Side-chain changes in a nanobody against a biotin carboxylation domain-containing protein

The target was a biotin carboxylation domain-containing protein from Actinomycetes.

Target sequence: MTGMAAERSEVPEEVAGEGVVVVARGEATRAELGPVRSRIPSLYADPLAWLVVDSVDDALSTCSDELDAVRDEVAVILVSALCTLQTMEAIERSVRNGRVSPLRFAGASPGGAGSLACVVRGFKGPSLTLATHPGKGVPVARTLARSWLRSGAAEYAVVSVHHVEEDGGHRVRSTVLGPGPDLRRALPAPGR

Starting nanobody, numbered sequentially along the chain: QVQLVESGGGLVQAGGSLRLSCAASGRTDSILAVGWFRQAPGKEREFVAAIDWIDGSTYYADSVKGRFTISRDNAKNTVYLQMNSLKPEDTAVYYCAAEAVEEVGGRFYPADYWGQGTQVTVSS

Co-folded model of the target and the binder:
Amino acid sequence: MTGMAAERSEVPEEVAGEGVVVVARGEATRAELGPVRSRIPSLYADPLAWLVVDSVDDALSTCSDELDAVRDEVAVILVSALCTLQTMEAIERSVRNGRVSPLRFAGASPGGAGSLACVVRGFKGPSLTLATHPGKGVPVARTLARSWLRSGAAEYAVVSVHHVEEDGGHRVRSTVLGPGPDLRRALPAPGR
Amino acid sequence: QVQLVESGGGLVQAGGSLRLSCAASGRTDSILAVGWFRQAPGKEREFVAAIDWIDGSTYYADSVKGRFTISRDNAKNTVYLQMNSLKPEDTAVYYCAAEAVEEVGGRFYPADYWGQGTQVTVSS
């Protein structure tokens, strides 16, 4: 009947804590992180950073205008053990050869891998990169995203988790989280 | 989508100063960073200075640190490179370059733009 076997999504890591709802999911993969397409050294050149952007773009393709309406209230969390490791290794080689570019140091910041998505999408809520393996980082991301959604520090949280697959490929899965109907405590109403 | 036009190059004596300008036009709201690169005859193009369009942070190659200053005029979408204490080894074609983002079908991609270059010659 259909030759379109659904792309088999493996069971995602559970990033939604109690009372948190999943609004959308997305992912992006790359067989190797490879050189960045840009031909200049750049502040946003790390290939993992762009893979994260691809994954977030995929997630947002299914939640239309909701996040754009509240961009200032969208939080971002990245979990990755590697973060900007390829950029750091390139810097190490350059130092041994006596050739160092300041742009490579700026692009090697672990926070840069997650912050590009914020810059590209205009998300200005809280952000954090957890430079650790998913097994350790996902429980922390779950708790933090829930805390931000519960307190109202964010209206949505985008949690991206980076895996290196068994074949050496790279996968980033991004999940858009929102508060469920019972998540938030009643807060004192403003004097309105 | 972004166009860059350099100006301000010329001939100057060692120890002198020049200010290069890079005027950006088109989709300037898509710019992430602007930098200056230079290429001397027979050499590879090398990084000189850059400014982050988002937070204004500045970066310099070691060979120019303390002598060159990059700055930006947001109202005119123009980036400047003030070059002081010029040396003969600063002689090169100077290029302005922009790292930008292009949106296609709701997705974002990197894009690079280069100016035409402006000659700086520092005589002994």

All structures and outcomes described here were computed with a structural model and remain predictions, unverified by measurement.

The first design placed isoleucine at the binder's Leu32, in CDR1, and arginine at its Ile54, in CDR2. Leu32 had rested against the target's Tyr44, and Ile54 against its Val119. The pair underperformed the starting design in silico and was dropped. The model could not place the variant reliably. Charge beside a nonpolar valine may have been costly, but the two effects could not be separated.

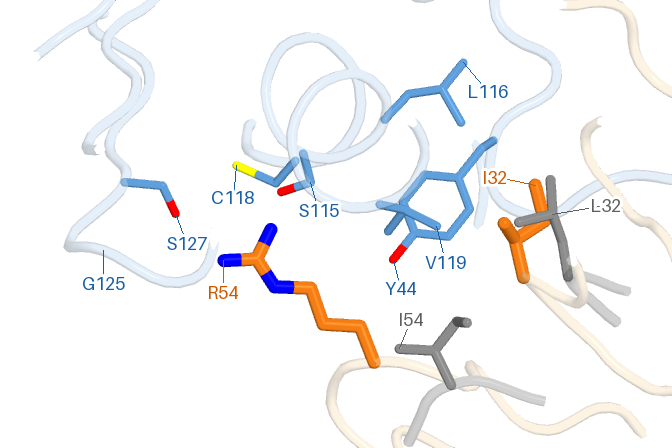
Isoleucine at binder position 32 and arginine at 54 near the target's Tyr44 and Val119, with old side chains gray, new ones orange and target residues blue. Each close-up shows one of several predicted models, with close polar atoms joined by dashes; only those that persist from model to model count as bonds in the text.

The next design had alanine in place of the binder's Pro110, a CDR3 residue that lay against the target's Trp50. The change was predicted to be deleterious, and no dependable binding position emerged. Proline restricts the backbone and offers a ring that packs well on aromatic side chains, and alanine probably gave up both advantages.

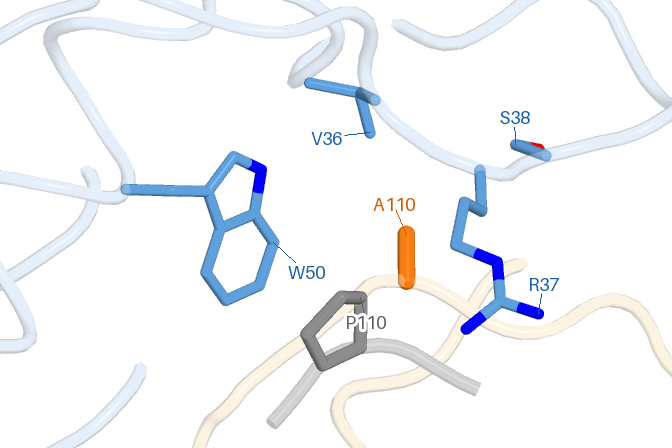
Alanine in place of the binder's Pro110, with the target's Ser38 and Trp50.

Arginine in place of Pro110 was then combined with tyrosine in place of Asp112, also in CDR3. The proline had touched the target's Trp50, while the aspartate had hydrogen-bonded to the target's Ser38 and the backbone of Arg39. This design was inferior by the score, and the starting design stood. Its placement was uncertain. Losing the proline might have sufficed, so little could be concluded about tyrosine.

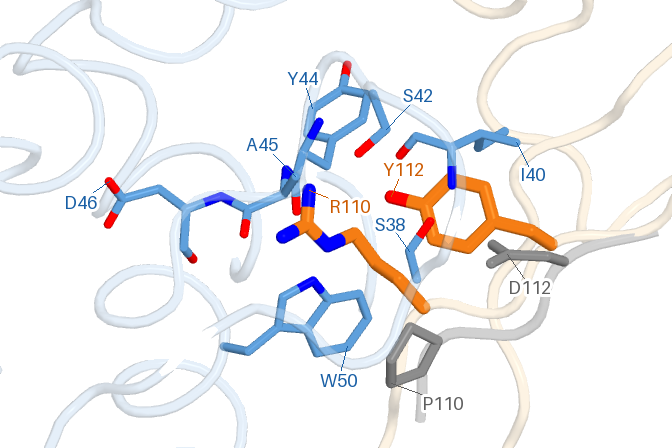
Arginine at binder position 110 and tyrosine at 112, overlaid on the earlier pose near the target's Ser38 and Trp50.

Histidine was tried in place of the binder's Phe108, in CDR3. The phenylalanine had packed against the target's Val120 and Arg121 and hydrogen-bonded through its backbone to the target's Asp57. The variant was predicted to bind far more tightly and became the best design so far. Histidine preserved those interactions while also packing on Asp57 and forming a side-chain hydrogen bond to it. A flat ring with polar nitrogens apparently suited a site where nonpolar surface met a carboxylate.

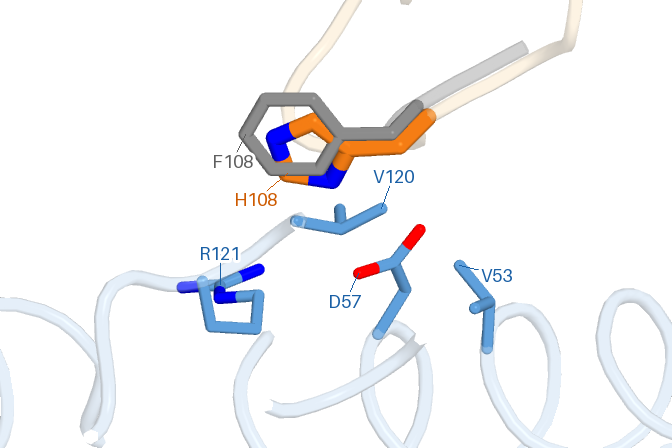
Histidine in place of the binder's Phe108, with the target's Asp57, Val120 and Arg121.

With His108 carried forward, valine was put in place of the binder's Pro110, the partner of the target's Trp50. This design underperformed badly in silico, and the model found no convincing arrangement for the complex. Valine resembles proline in size and hydrophobicity, which suggested that the ring's shape or its hold on the backbone mattered.

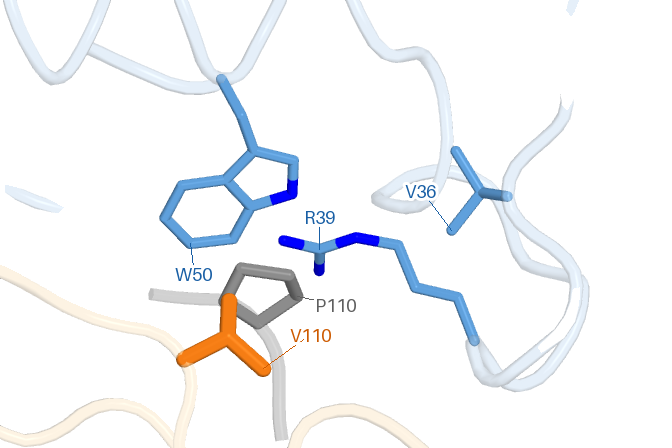
Valine in place of the binder's Pro110, with the target's Arg39 and Trp50.

Another design had glycine in place of the binder's Ala98, a CDR3 residue that only grazed the target's Ile40. It was inferior by the score to the best design so far. Glycine made no lasting contact with the target. So small a lost contact explained little, and added flexibility at the base of the loop may have contributed.

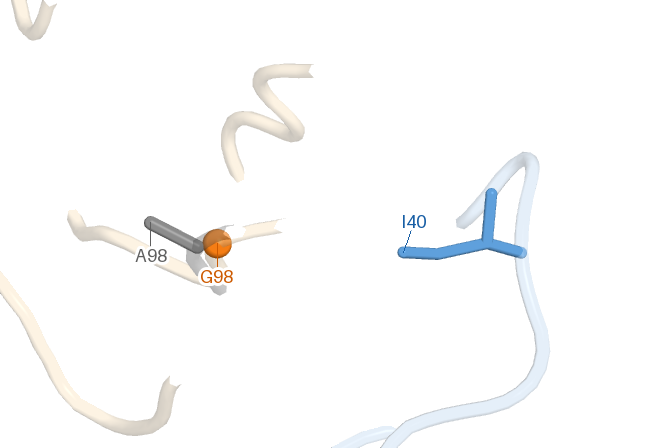
Glycine in place of the binder's Ala98, with the target's Ile40.

Asparagine was introduced in place of the binder's Ala50, in CDR2, where the methyl group had sat against the target's Leu103. The change was predicted to be strongly deleterious and was discarded. The binding position became uncertain. A larger, polar amide was probably hard to accommodate against leucine, whose side chain offers no hydrogen-bonding partner.

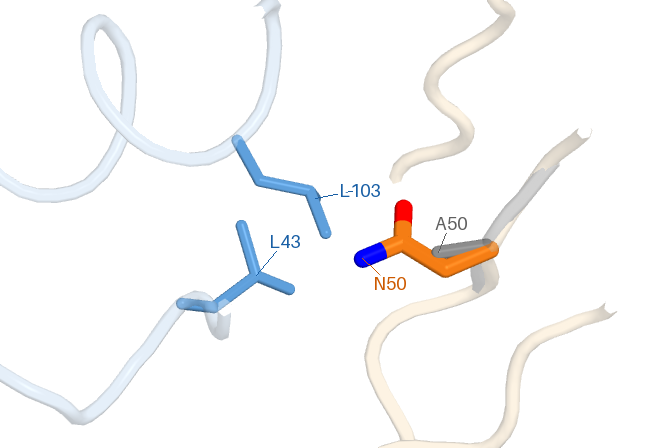
Asparagine in place of the binder's Ala50, overlaid on the earlier pose near the target's Leu43 and Leu103.

Glutamate was next put in place of the binder's Pro110, beside the target's Trp50. The design was predicted to bind much more weakly than the best design so far, and it could not be positioned with confidence. Besides lacking proline's rigidity, glutamate would have brought a negative charge to a largely nonpolar contact.

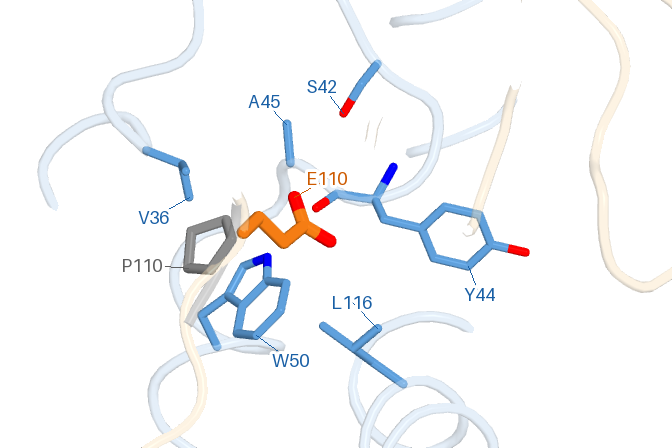
Glutamate in place of the binder's Pro110, overlaid on the earlier pose near the target's Tyr44 and Trp50.

Two CDR2 changes were made together, leucine in place of the binder's Trp53 and asparagine in place of its Asp55. Neither original residue had maintained contact with the target. The variant outperformed the best design so far in silico and replaced it, so both changes were kept alongside His108. The new residues also made no persistent target contact. The contacts therefore did not explain the gain, and neither change could be credited alone.

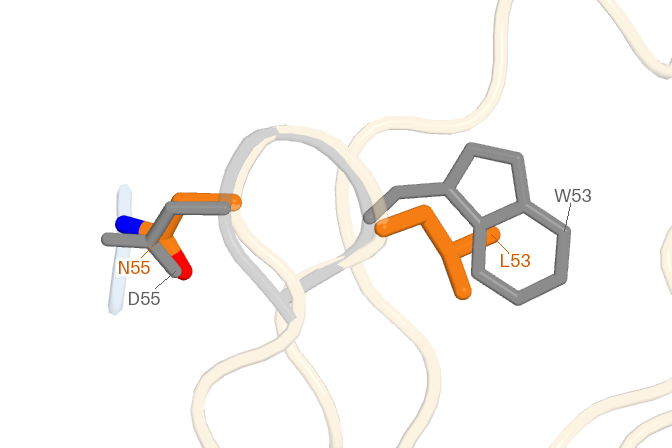
Leucine at binder position 53 and asparagine at 55, with no target residue close enough to be drawn.

On this new background, valine was again tried in place of the binder's Pro110, which touched the target's Trp50. The result was far inferior by the score. This time valine was seen against Trp50, and the binder's Ala33 gained contact with the target's Leu43. However, the binder's Val101 lost contact with Trp50, and its Tyr59 with the target's Leu103. Proline seemed to support the surrounding interface in a way that hydrophobic contact alone could not.

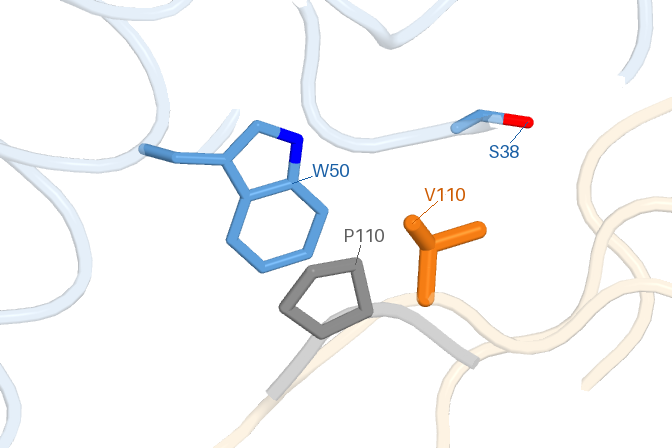
Valine in place of the binder's Pro110, with the target's Ser38 and Trp50.

Tyrosine was placed at the binder's Arg107, in CDR3. The arginine had lain along the target's Asp57 and Asp58 and formed a salt bridge with Asp58. The variant was predicted to bind far more weakly, so arginine stayed. Tyrosine still touched both aspartates and hydrogen-bonded to Asp58, but a neutral hydroxyl was probably a poor substitute for positive charge at this acidic patch.

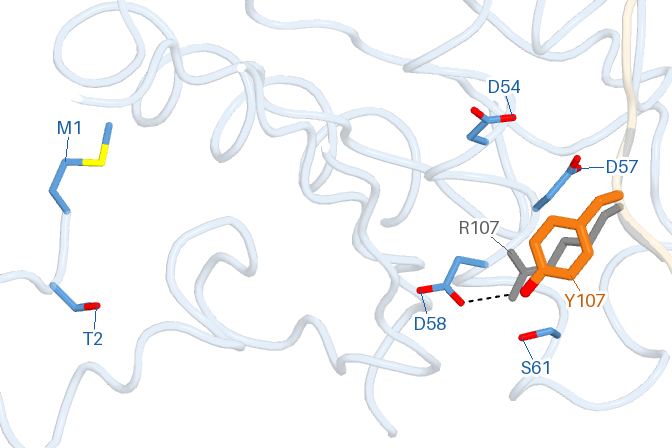
Tyrosine in place of the binder's Arg107, with the target's Asp54, Asp57 and Asp58.

The following design had leucine in place of the binder's Ile54, which contacted the target's Val119. It underperformed the best design so far in silico. Leucine reached the same valine, so the contacts gave no clear reason. Isoleucine branches closer to the backbone and may have fitted this spot better.

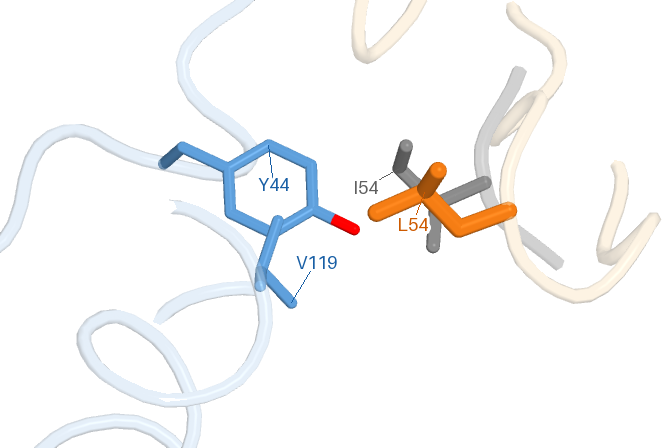
Leucine in place of the binder's Ile54, with the target's Tyr44 and Val119.

Tryptophan in place of the binder's Ile54 was paired with glutamate in place of its Asp112. The isoleucine had touched the target's Val119, and the aspartate by this stage rested on the target's Ile40. Together the changes were predicted to be deleterious, and neither was kept. Tryptophan reached the target's Lys124 as well as Val119. Glutamate retained the Ile40 contact and engaged the target's Arg39 through a salt bridge and a hydrogen bond to its backbone. These added contacts did not account for the decline, which could not be assigned to either change.

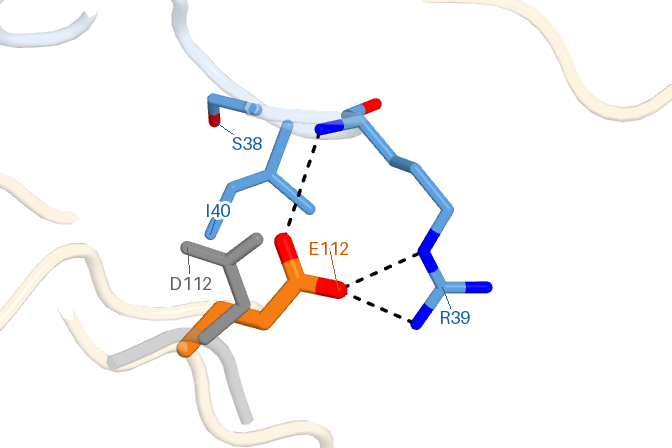
Glutamate in place of the binder's Asp112, with the target's Ser38, Arg39 and Ile40.

Asparagine was then tried in place of the binder's Asp52, a CDR2 residue that packed against the target's Tyr44 and hydrogen-bonded to it. The design was inferior by the score and was set aside. Asparagine merely brushed the target's Leu43 and Tyr44. The binder's Phe47 gained contact with the target's Pro41, but its Tyr59 lost Leu43, and its Glu99 lost hydrogen bonds to the backbone of Leu43 and Tyr44. The carboxylate, a stronger acceptor than an amide, had probably helped hold this target loop in position.

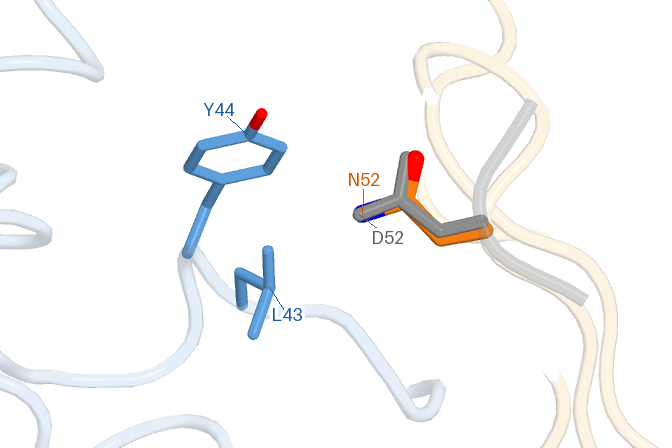
Asparagine in place of the binder's Asp52, with the target's Leu43 and Tyr44.

Lysine was introduced in place of the binder's Asp112, which lay against the target's Ile40. The change was predicted to be beneficial, and this variant became the best design so far. Lysine only skimmed the target's Ile40, Pro41 and Ser42. Elsewhere, the binder's framework Glu44 formed a salt bridge with the target's Arg39, and its Ala33 met the target's Tyr44. The binder's Phe37, Ala97 and Val101 lost contact with the target's Pro41, Ile40 and Trp50, respectively. The benefit may have been indirect, with removal of a nearby negative charge leaving Arg39 free to pair with Glu44.

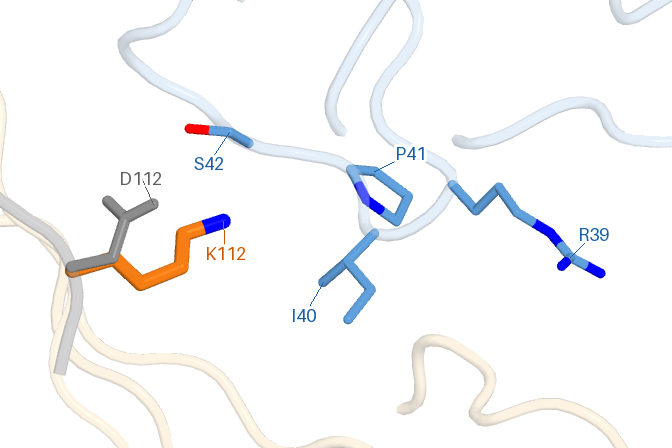
Lysine in place of the binder's Asp112, with the target's Arg39, Ile40, Pro41 and Ser42.

With Lys112 retained, glycine was put in place of the binder's Leu32, which had packed against the target's Tyr44. The variant underperformed by a wide margin in silico. Glycine scarcely reached the tyrosine, and the binder shifted. Its Val101 regained the target's Trp50, but its Ala33 lost Tyr44, its Ala50 lost the target's Leu103, and its Glu44 lost the salt bridge. Leucine's bulk against the aromatic ring had probably helped seat the whole binder.

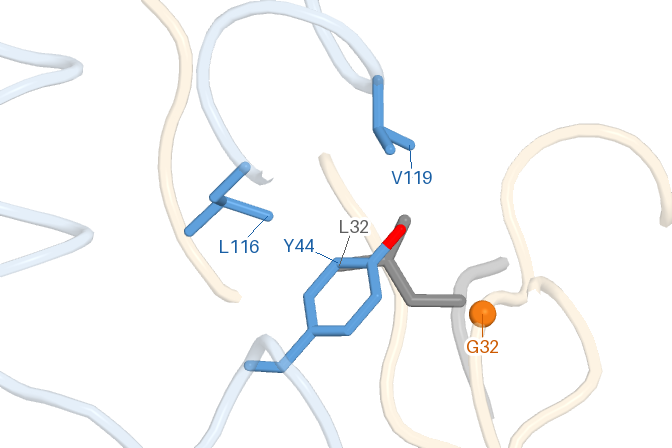
Glycine in place of the binder's Leu32, with the target's Tyr44, Leu116 and Val119.

Isoleucine was tried in place of the binder's Pro110, next to the target's Trp50. The design was predicted to bind much more weakly than the best design so far, and no reliable placement was obtained. Added hydrophobic bulk did not make up for the missing ring, again suggesting a need for proline's geometry.

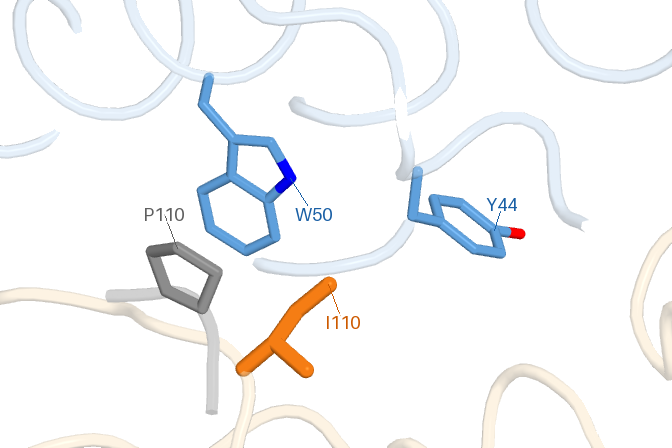
Isoleucine in place of the binder's Pro110, with the target's Tyr44 and Trp50.

Leucine was placed at the binder's Glu99, in CDR3. The glutamate had packed on the target's Ser42 and Leu43 and hydrogen-bonded to Ser42 and the backbone of Leu43 and Tyr44. The change was predicted to be deleterious and was not adopted. Leucine settled against the target's Ser38 and Tyr44 as the binder moved. The binder's Phe37, Phe47 and Ile54 found new contacts, but its Ala33 lost Tyr44, its Phe47 lost the target's Pro102, and its Glu44 no longer paired with the target's Arg39. Nonpolar packing apparently could not replace a carboxylate that anchored the target's backbone.

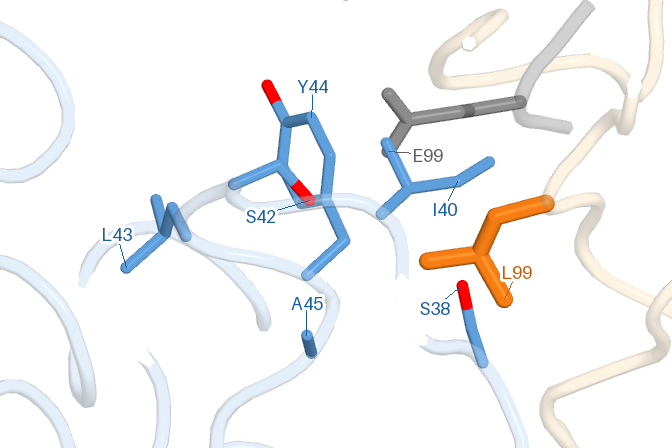
Leucine in place of the binder's Glu99, with the target's Ser38, Ser42, Leu43 and Tyr44.

The best design overall carried Leu53, Asn55, His108 and Lys112. It was far superior to the starting design by the score, and its interface was predicted with confidence.

Final nanobody: QVQLVESGGGLVQAGGSLRLSCAASGRTDSILAVGWFRQAPGKEREFVAAIDLINGSTYYADSVKGRFTISRDNAKNTVYLQMNSLKPEDTAVYYCAAEAVEEVGGRHYPAKYWGQGTQVTVSS

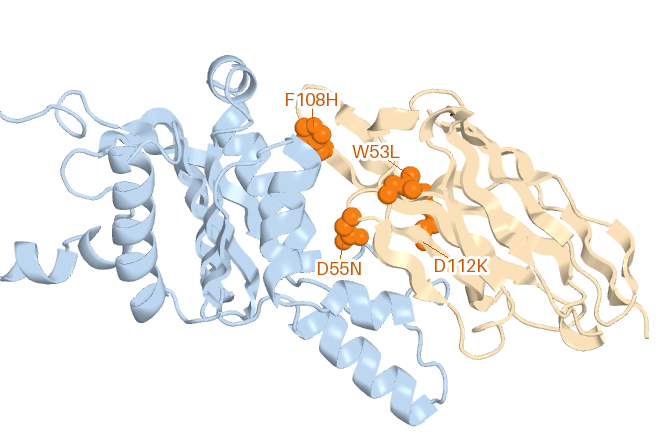
The final complex, with the target pale blue, the binder pale orange and side chains that differ from the start as orange spheres.

The predictions favored a binder that matched each part of this target with distinct chemistry. At the target's acidic Asp57 and Asp58, they favored a positive arginine at binder position 107 and a ring able to hydrogen-bond, histidine, at 108. Along the target loop from Ser42 to Tyr44, they favored the binder's carboxylates Asp52 and Glu99, with Leu32 covering the tyrosine. The target's nonpolar surfaces were best served by the binder's Pro110 on Trp50, its small Ala50 on Leu103 and its Ile54 on Val119. The framework residues Phe37, Phe47 and Trp114 also packed on the target, but were never varied.

The predictions also favored lysine over aspartate at binder position 112, possibly through an indirect effect, and Leu53 with Asn55, for reasons the contacts did not reveal. They weighed against every tested replacement of Pro110, against glycine at 32 or 98, against a larger polar residue at 50, and against removing the charge at 52, 99 or 107.